Researcher: The target is an Rrf2 family transcriptional regulator from an Anaerolineales bacterium: MFQVSRRVDYAVRLMIVLSQMPEGSRQTTRLLAKKTGISKPFLHKIAADLVKADLVNTYAGPTGGLELARRPEEITMRHIVEAIERPIVLDPCTARPEACRELTDQVHSYWETLQDAIVRQLDDTPLTALGEGIF

The starting nanobody is: QVQLVESGGGSVQAGGSLRLSCAASGVTGRIFYMGWFRQAPGKQREFVAAIVVRNSETYYADSVKGRFTITRDNAKNTMYLQMDSLKPEDTAVYYCNAAIYITRIRRERYWGQGTQVTVSS

Predicted complex (target, then binder):
């Protein structure tokens, strides 16, 4: 239930690997697939989402590759999660107004508070905190 | 304060060789990578080569792969770029670059002043 999707997990892996490479170097999808353990087709799908979110740049041509679009300390876990998934929403009533009537204001407030805490934690975690500081 | 000092630039005929050096001093943090960028007149600065300190992995721009070799002296904070089979399009100012962790999670980039490399046909 409260579980990171496979796509989010793989996107985080890709972004960590890119953050551990010299800035300005372009990395082939073959090298990145090898380092992340992600299949090339799935890697392409994930990279497309990250490009749309302005987190990764792609370069065409026979030597095409990927690089971070922003400095790794400016990229947060929230940026990555929201590039792959819709914004985090815990309270069912946010998507279905009629669900609001079945629960108390205290329960809705609890879900909103939890959601805010999760989002804050993601926003406070830059990419550099995960890659270099752990390894 | 961190200082990067390049040396070894100069003029050479096409097909010749040069060896650039970059010495890092004043480093109090942990060096993540050292590398080279270059900038030809009227162009943006572009990546040339880098070496990641922790695992000694090397990275090269496609335009220099097979001709340039980056190495690092483990006993010194000094990096070298051996440039062989030089071409006129290699003419540029070459900048030493280092990324250094100044805290556990904060990484800063430092640049040298640049050294001119001129390759005449």
């Amino acid at each position: 239930m409260f579980q990171v999707s496979r796509r989010v997990d793989y996107a985080v892996r890709l972004m960590i690997v890119l953050s551990q490479m010299p800035e300005g170097s372009r990395q082939t999808t073959r090298l990145l697939a090898k380092k992340t353990g992600i299949s090339k087709p799935f890697l392409h799908k994930i990279a497309a989402d990250l490009v749309k979110a302005d987190l990764v740049n792609t370069y065409a041509g026979p030597t095409g590759g990927l690089e971070l679009a922003r400095r790794p300390e400016e990229i947060t876990m929230r940026h990555i999660v929201e590039a792959i998934e819709r914004p985090i929403v815990l309270d069912p009533c946010t998507a279905r107004p009629e669900a609001c009537r079945e629960l108390t204001d205290q329960v809705h407030s609890y879900w909103e508070t939890l959601q805010d805490a999760i989002v804050r934690q993601l926003d406070d975690t830059p990419l550099t905190a995960l890659g270099e500081g752990i390894f | 304060q961190v200082q990067l000092v390049e040396s070894g630039g100069g003029s050479v005929q096409a097909g010749g060789s040069l060896r650039l050096s970059c010495a890092a001093s004043g480093v109090t943090g942990r060096i993540f990578y050292m590398g080279w960028f270059r900038q030809a007149p009227g162009k943006q600065r572009e990546f040339v080569a880098a070496i990641v300190v922790r695992n000694s992995e090397t990275y090269y721009a496609d335009s220099v792969k097979g001709r340039f070799t980056i190495t690092r002296d483990n006993a010194k904070n000094t990096m070298y770029l051996q440039m062989d089979s030089l071409k006129p399009e290699d003419t540029a100012v070459y900048y030493c670059n280092a990324a250094i962790y100044i805290t556990r999670i904060r990484r800063e980039r430092y640049w040298g002043q640049g050294t001119q490399v001129t390759v005449s046909s």

Where do they meet?

Modeller: Numbering each chain sequentially, the site includes the target's M21 to S25 loop and helical residues such as Q20, K35, T128 and E132. The nanobody uses all three CDRs and part of its framework. The structures and outcomes here are all computed, with nothing measured.

Researcher: Does the F32Y/E57T variant hold on to the target more tightly?

Modeller: Seemingly not; its predicted grip loosens greatly. F32 in CDR1 rests against the target's Q20, and E57 in CDR2 forms a salt bridge with its K35. Tyrosine adds a hydroxyl, while threonine lacks the charge for that bridge. The variant has no reliable placement, so its contacts are unknown.

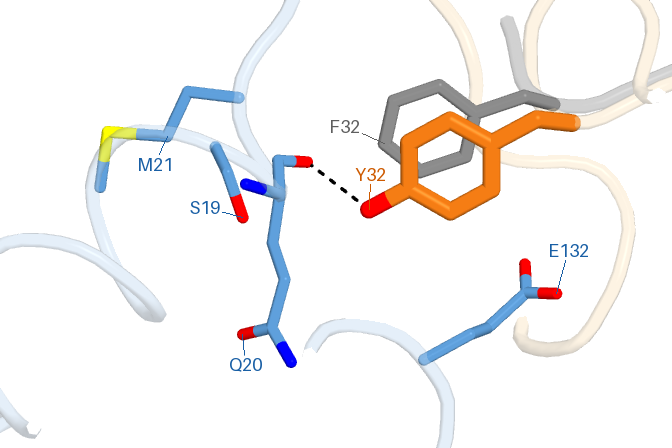
F32Y near the target's Q20 and E132, with the old side chain gray, the new one orange and target residues blue. In every panel, a dashed line is a polar contact in that particular model; some don't hold up in repeat predictions, and the text doesn't count them.

Researcher: How would Y59S/Y101K change the interaction?

Modeller: It would greatly weaken the predicted binding. Y59 in CDR2 lies across the target's M21, P22, S25 and Q27, a surface too broad for serine to cover. Y101 in CDR3 only grazes the target's Q20 and E132. Losing the Y59 ring is a plausible cause, though no dependable complex emerges.

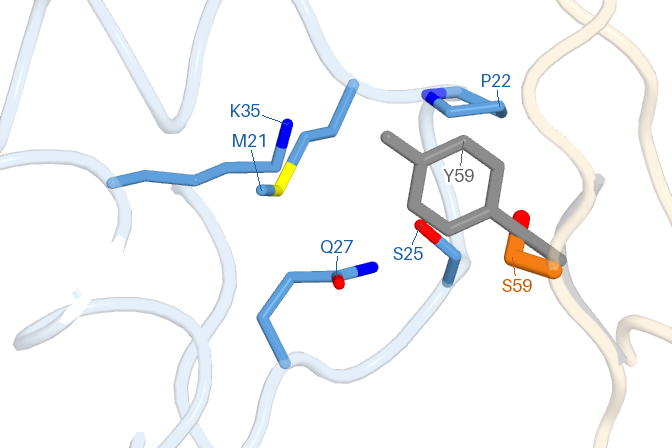
Y59S, laid onto the earlier pose, near the target's M21, P22, S25 and Q27.

Researcher: Does F32W/E57L damage the interface?

Modeller: Yes, binding likely suffers badly, and the arrangement becomes uncertain. Tryptophan puts more bulk beside the target's Q20, and leucine cannot pair with its K35. As with F32Y/E57T, a larger ring and a lost charge come together, so either could be responsible.

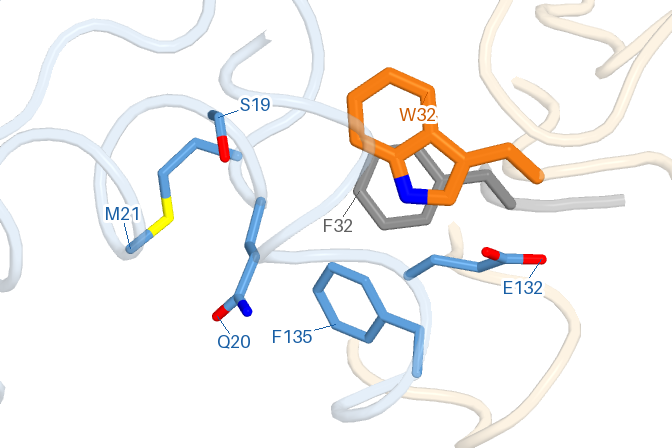
F32W near the target's S19, Q20 and M21.

Researcher: How's binding affected by F32H/I105V?

Modeller: Positively, in the prediction, and this becomes the working design. H32 keeps the contact with the target's Q20 and adds a hydrogen bond to its backbone, which a phenylalanine ring cannot make. V105 in CDR3, like isoleucine, leans on the target's A129 and bonds to T128 through its backbone. The new bond may explain the gain, but neither change is isolated.

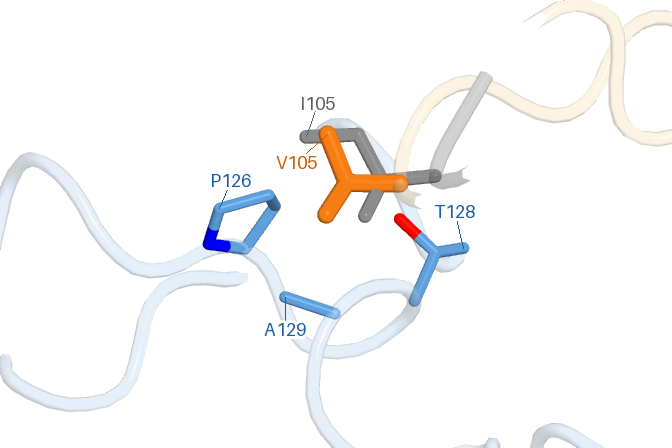
I105V beside the target's P126, T128 and A129.

Researcher: I'm deciding whether to order Y59L/Y101I. Does it bind better or worse than the working design?

Modeller: Much worse, by prediction, with no trustworthy fit. In the working design, Y59 covers the target's M21, P22 and S25 and also hydrogen-bonds to K35. Leucine offers neither a flat ring nor a hydroxyl. Isoleucine removes another ring at Y101, which brushes the target's Q20 and T128.

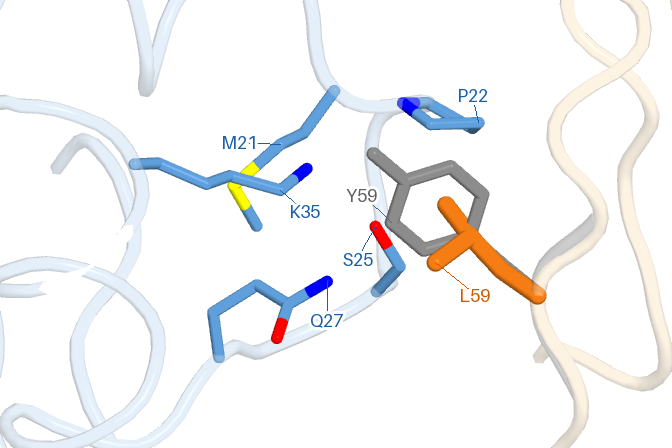
Y59L, laid onto the earlier pose, near the target's P22, S25 and K35.

Researcher: Does S56G/T103S improve or worsen binding?

Modeller: Neither; it looks neutral in the model, so the working design stays. Position 56 in CDR2 has no lasting target contact before or after. In CDR3, T103 has none either, and S103 just skims the target's F135. Trimming these side chains seems to cost little.

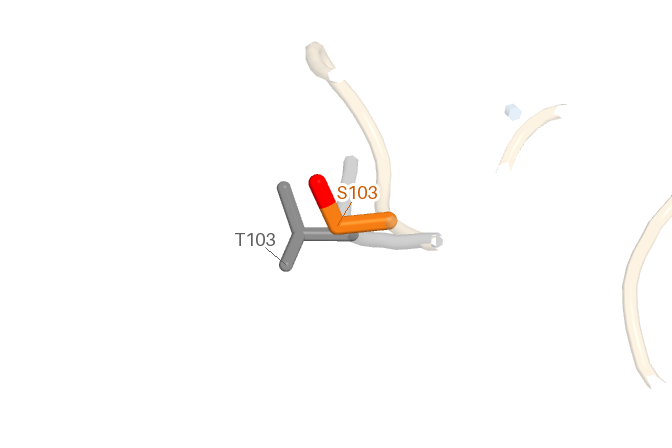
T103S, with no target residue close enough to draw.

Researcher: Does Y59K/R109K hold on more tightly?

Modeller: Seemingly not; the modelled grip is far looser and the placement unclear. K59 swaps the ring for a positive charge that could repel the target's K35. R109 in CDR3 lies against the target's E23 in a salt bridge. Lysine keeps that charge but lacks arginine's broad, flat tip.

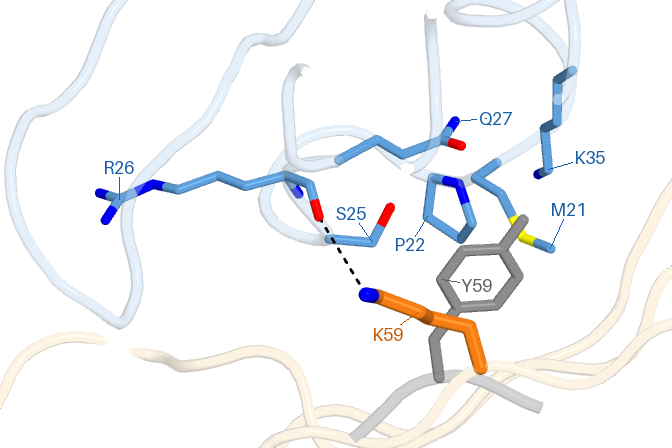
Y59K near the target's P22, Q27 and K35.

Researcher: What would Y33F/Y101T do to the interaction?

Modeller: It is expected to weaken it sharply. Y33 in CDR1 sits against the target's P22 and hydrogen-bonds to the backbone of E23. Phenylalanine keeps the ring but drops the hydroxyl, while threonine removes the lightly touching Y101 ring. Without a credible complex, I can't separate those losses.

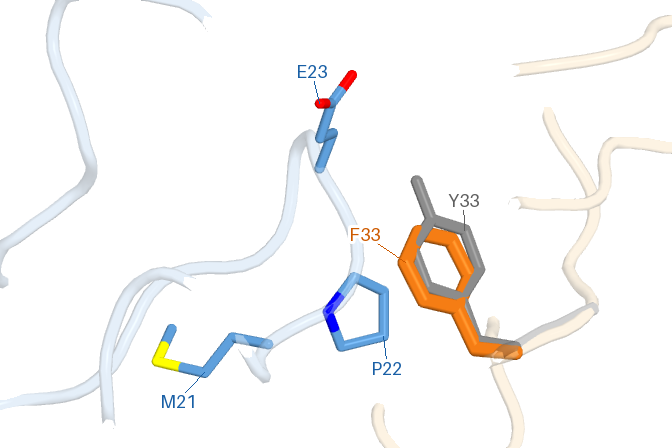
Y33F, laid onto the earlier pose, near the target's M21, P22 and E23.

Researcher: Does Y59W/Y101W harm the interface?

Modeller: Yes, binding likely suffers greatly, and no convincing fit appears. Both positions stay aromatic, yet tryptophan is bulkier and places its polar group differently. It may not suit the space between the target's P22 and K35, or Y101 may matter more than its faint contacts suggest.

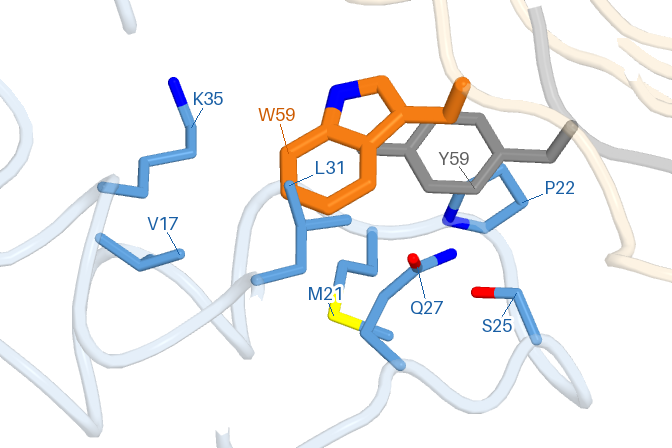
Y59W near the target's M21, P22, L31 and K35.

Researcher: How's binding affected by R30T/E57H?

Modeller: Very negatively, the prediction says, with the orientation unresolved. R30 in CDR1 pairs with the target's E132, and E57 with its K35. Threonine and a mostly neutral histidine would give up both salt bridges, which could account for the drop.

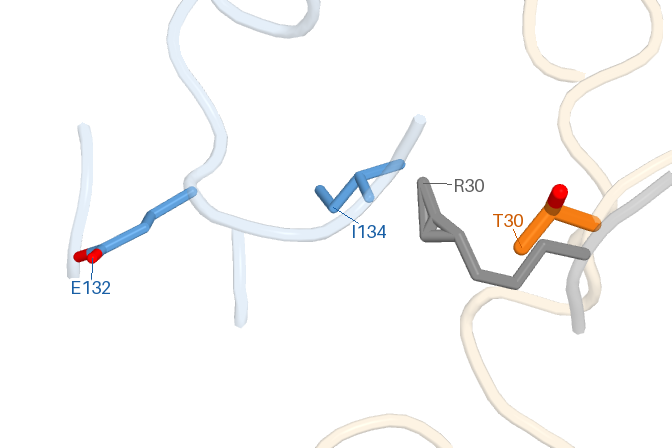
R30T near the target's E132 and I134.

Researcher: Is R54I/V105Y better or worse than the working design?

Modeller: Worse; predicted binding drops. R54 in CDR2 grazes the target's Q20, and isoleucine loses that touch along with the positive charge. Y105 keeps valine's backbone bond to the target's T128 and its contact with A129, so the ring adds no evident partner. These contacts don't clearly explain the decline.

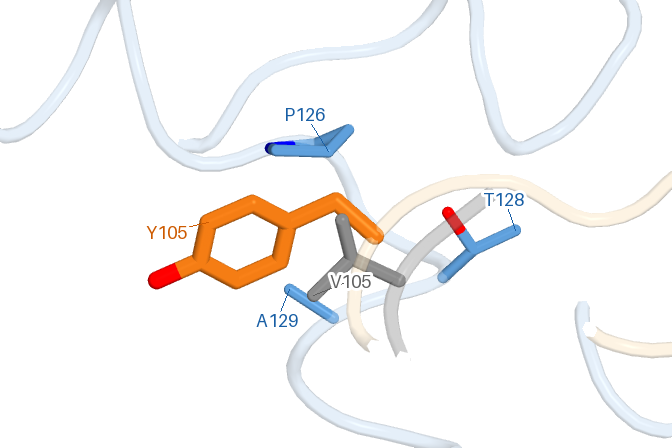
V105Y beside the target's P126, T128 and A129.

Researcher: Does H32Q/Y59H improve or worsen binding?

Modeller: It worsens it greatly in the model, leaving no reliable complex. Glutamine can hydrogen-bond but lacks the ring that H32 sets against the target's Q20. Histidine is shorter than Y59 and may struggle to cover the target's loop while reaching K35.

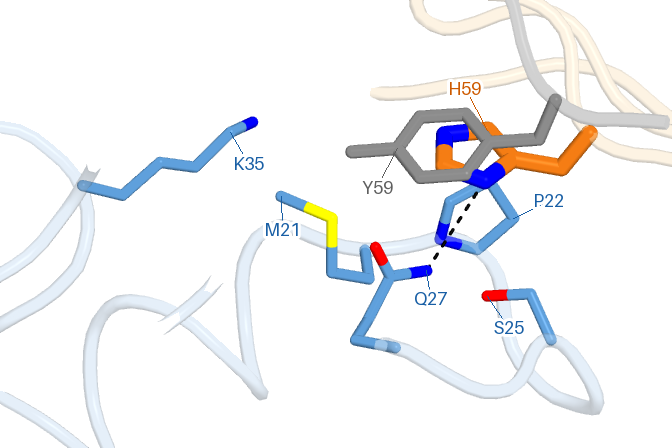
Y59H near the target's M21, P22, S25 and K35.

Researcher: Does R54F/Y59K grip more tightly?

Modeller: Seemingly not; its predicted hold is far weaker and its position uncertain. Phenylalanine replaces the charged R54 near the target's Q20, and lysine again displaces the tyrosine beside its K35. Y59K fares similarly with a different partner change, which casts suspicion on losing Y59.

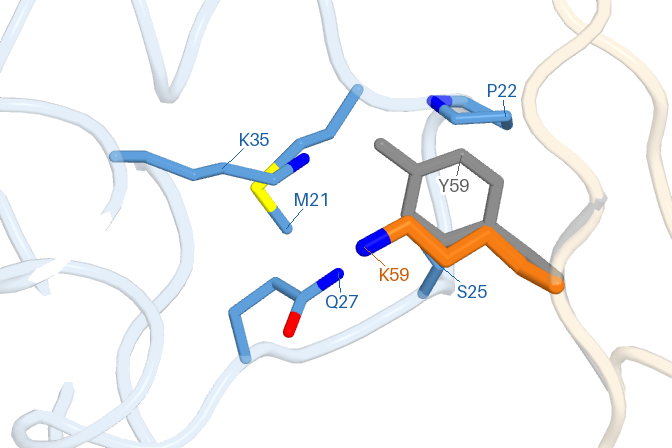
Y59K, laid onto the earlier pose, near the target's P22, S25 and K35.

Researcher: How would Y33N/R104Y change things?

Modeller: It would weaken the computed interaction. N33 still meets the target's P22 but loses the bond to the E23 backbone, perhaps because it is too short. In CDR3, Y104 loses arginine's light touch on the target's F135. The binder's H32 also shifts its hydrogen bond from Q20's backbone to its side chain.

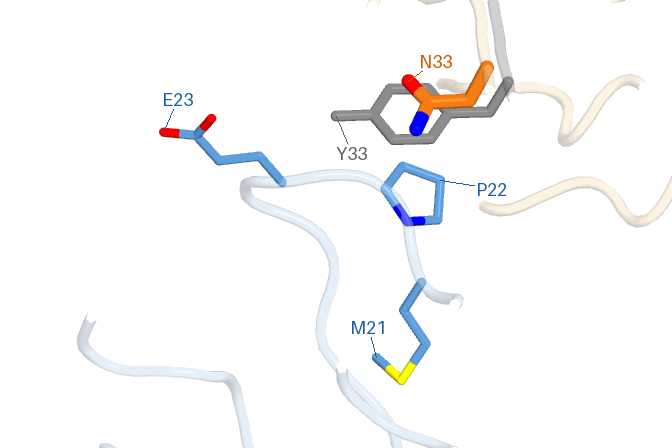
Y33N beside the target's M21, P22 and E23.

Researcher: Does T58L/I102V damage the interface?

Modeller: No, it likely benefits binding, and it becomes the working design. Neither position 58 in CDR2 nor 102 in CDR3 consistently touches the target, before or after. An effect on loop shape is possible, but the contacts don't explain the gain.

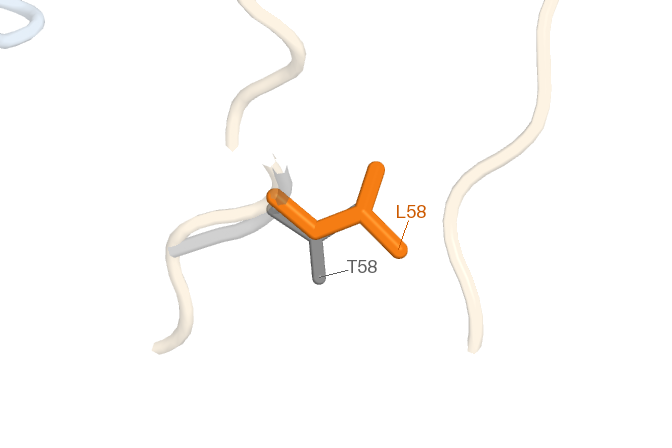
T58L, with no target residue near enough to show.

Researcher: How's binding affected by T103S/R106Y?

Modeller: Positively, as modelled, so both changes join the working design. R106 in CDR3 only skims the target's E73, whereas Y106 settles against it, and the binder's Y33 gains contact with the target's E23. Position 103 stays clear. The ring may offer a better surface than flexible arginine, though it isn't tested alone.

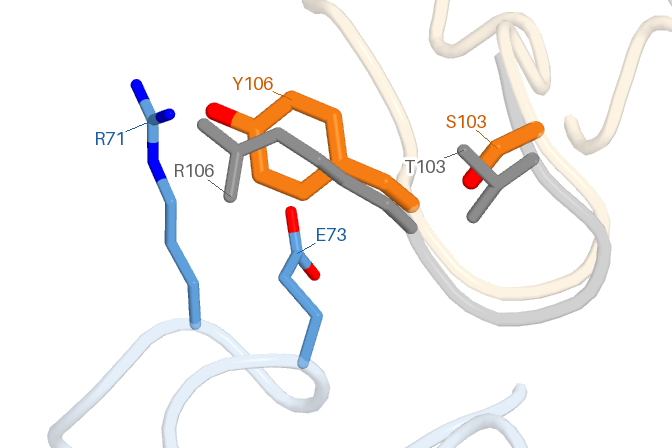
R106Y and T103S, with the target's R71 and E73.

Researcher: Would L58T/R104K bind better or worse?

Modeller: Neither; predicted binding is about the same, and the working design stays. Position 58 remains out of contact. R104 now rests on the target's I134, while lysine merely brushes T128. The binder's framework D62 gains a hydrogen bond to the target's T63, which may offset that loss.

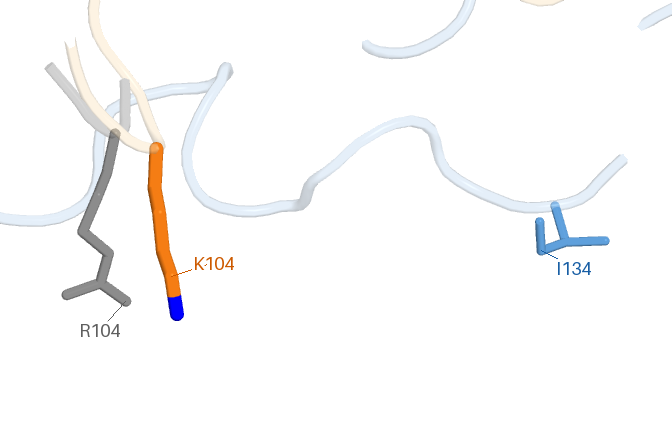
R104K near the target's I134.

Researcher: Which design comes out best?

Modeller: The one carrying F32H/T58L/I102V/T103S/I105V/R106Y: QVQLVESGGGSVQAGGSLRLSCAASGVTGRIHYMGWFRQAPGKQREFVAAIVVRNSELYYADSVKGRFTITRDNAKNTMYLQMDSLKPEDTAVYYCNAAIYVSRVYRERYWGQGTQVTVSS

It is predicted to bind far better than the start, with moderate confidence in its interface.

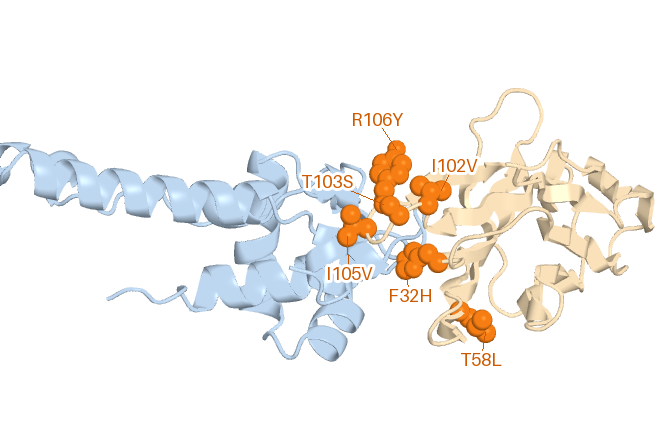
The final complex, with the target pale blue, the binder pale orange and side chains that differ from the start as orange spheres.

Researcher: What does this target want from a binder?

Modeller: The predictions favor aromatic and nonpolar cover for its M21 to S25 loop, supplied by the binder's Y33, F37, F47, A50, V52 and Y59. Rings that also hydrogen-bond seem especially suitable: H32 to the target's Q20, Y33 to E23, Y59 to K35 and, in the final design, Y101 to E132.

Around that loop they favor complementary charges, with the binder's R30 and R54 facing E132, E57 facing K35, and R109 facing E23 and E73. In CDR3, the best design has a compact V105 against the target's T128 and A129, Y106 against E73, and R107 bonded to the S19 backbone.

They argue against replacing the binder's Y33, E57, Y59 or Y101, and against enlarging the ring at 32. Every such variant is predicted to bind worse, though each carries a second change, so the individual preferences remain inferences.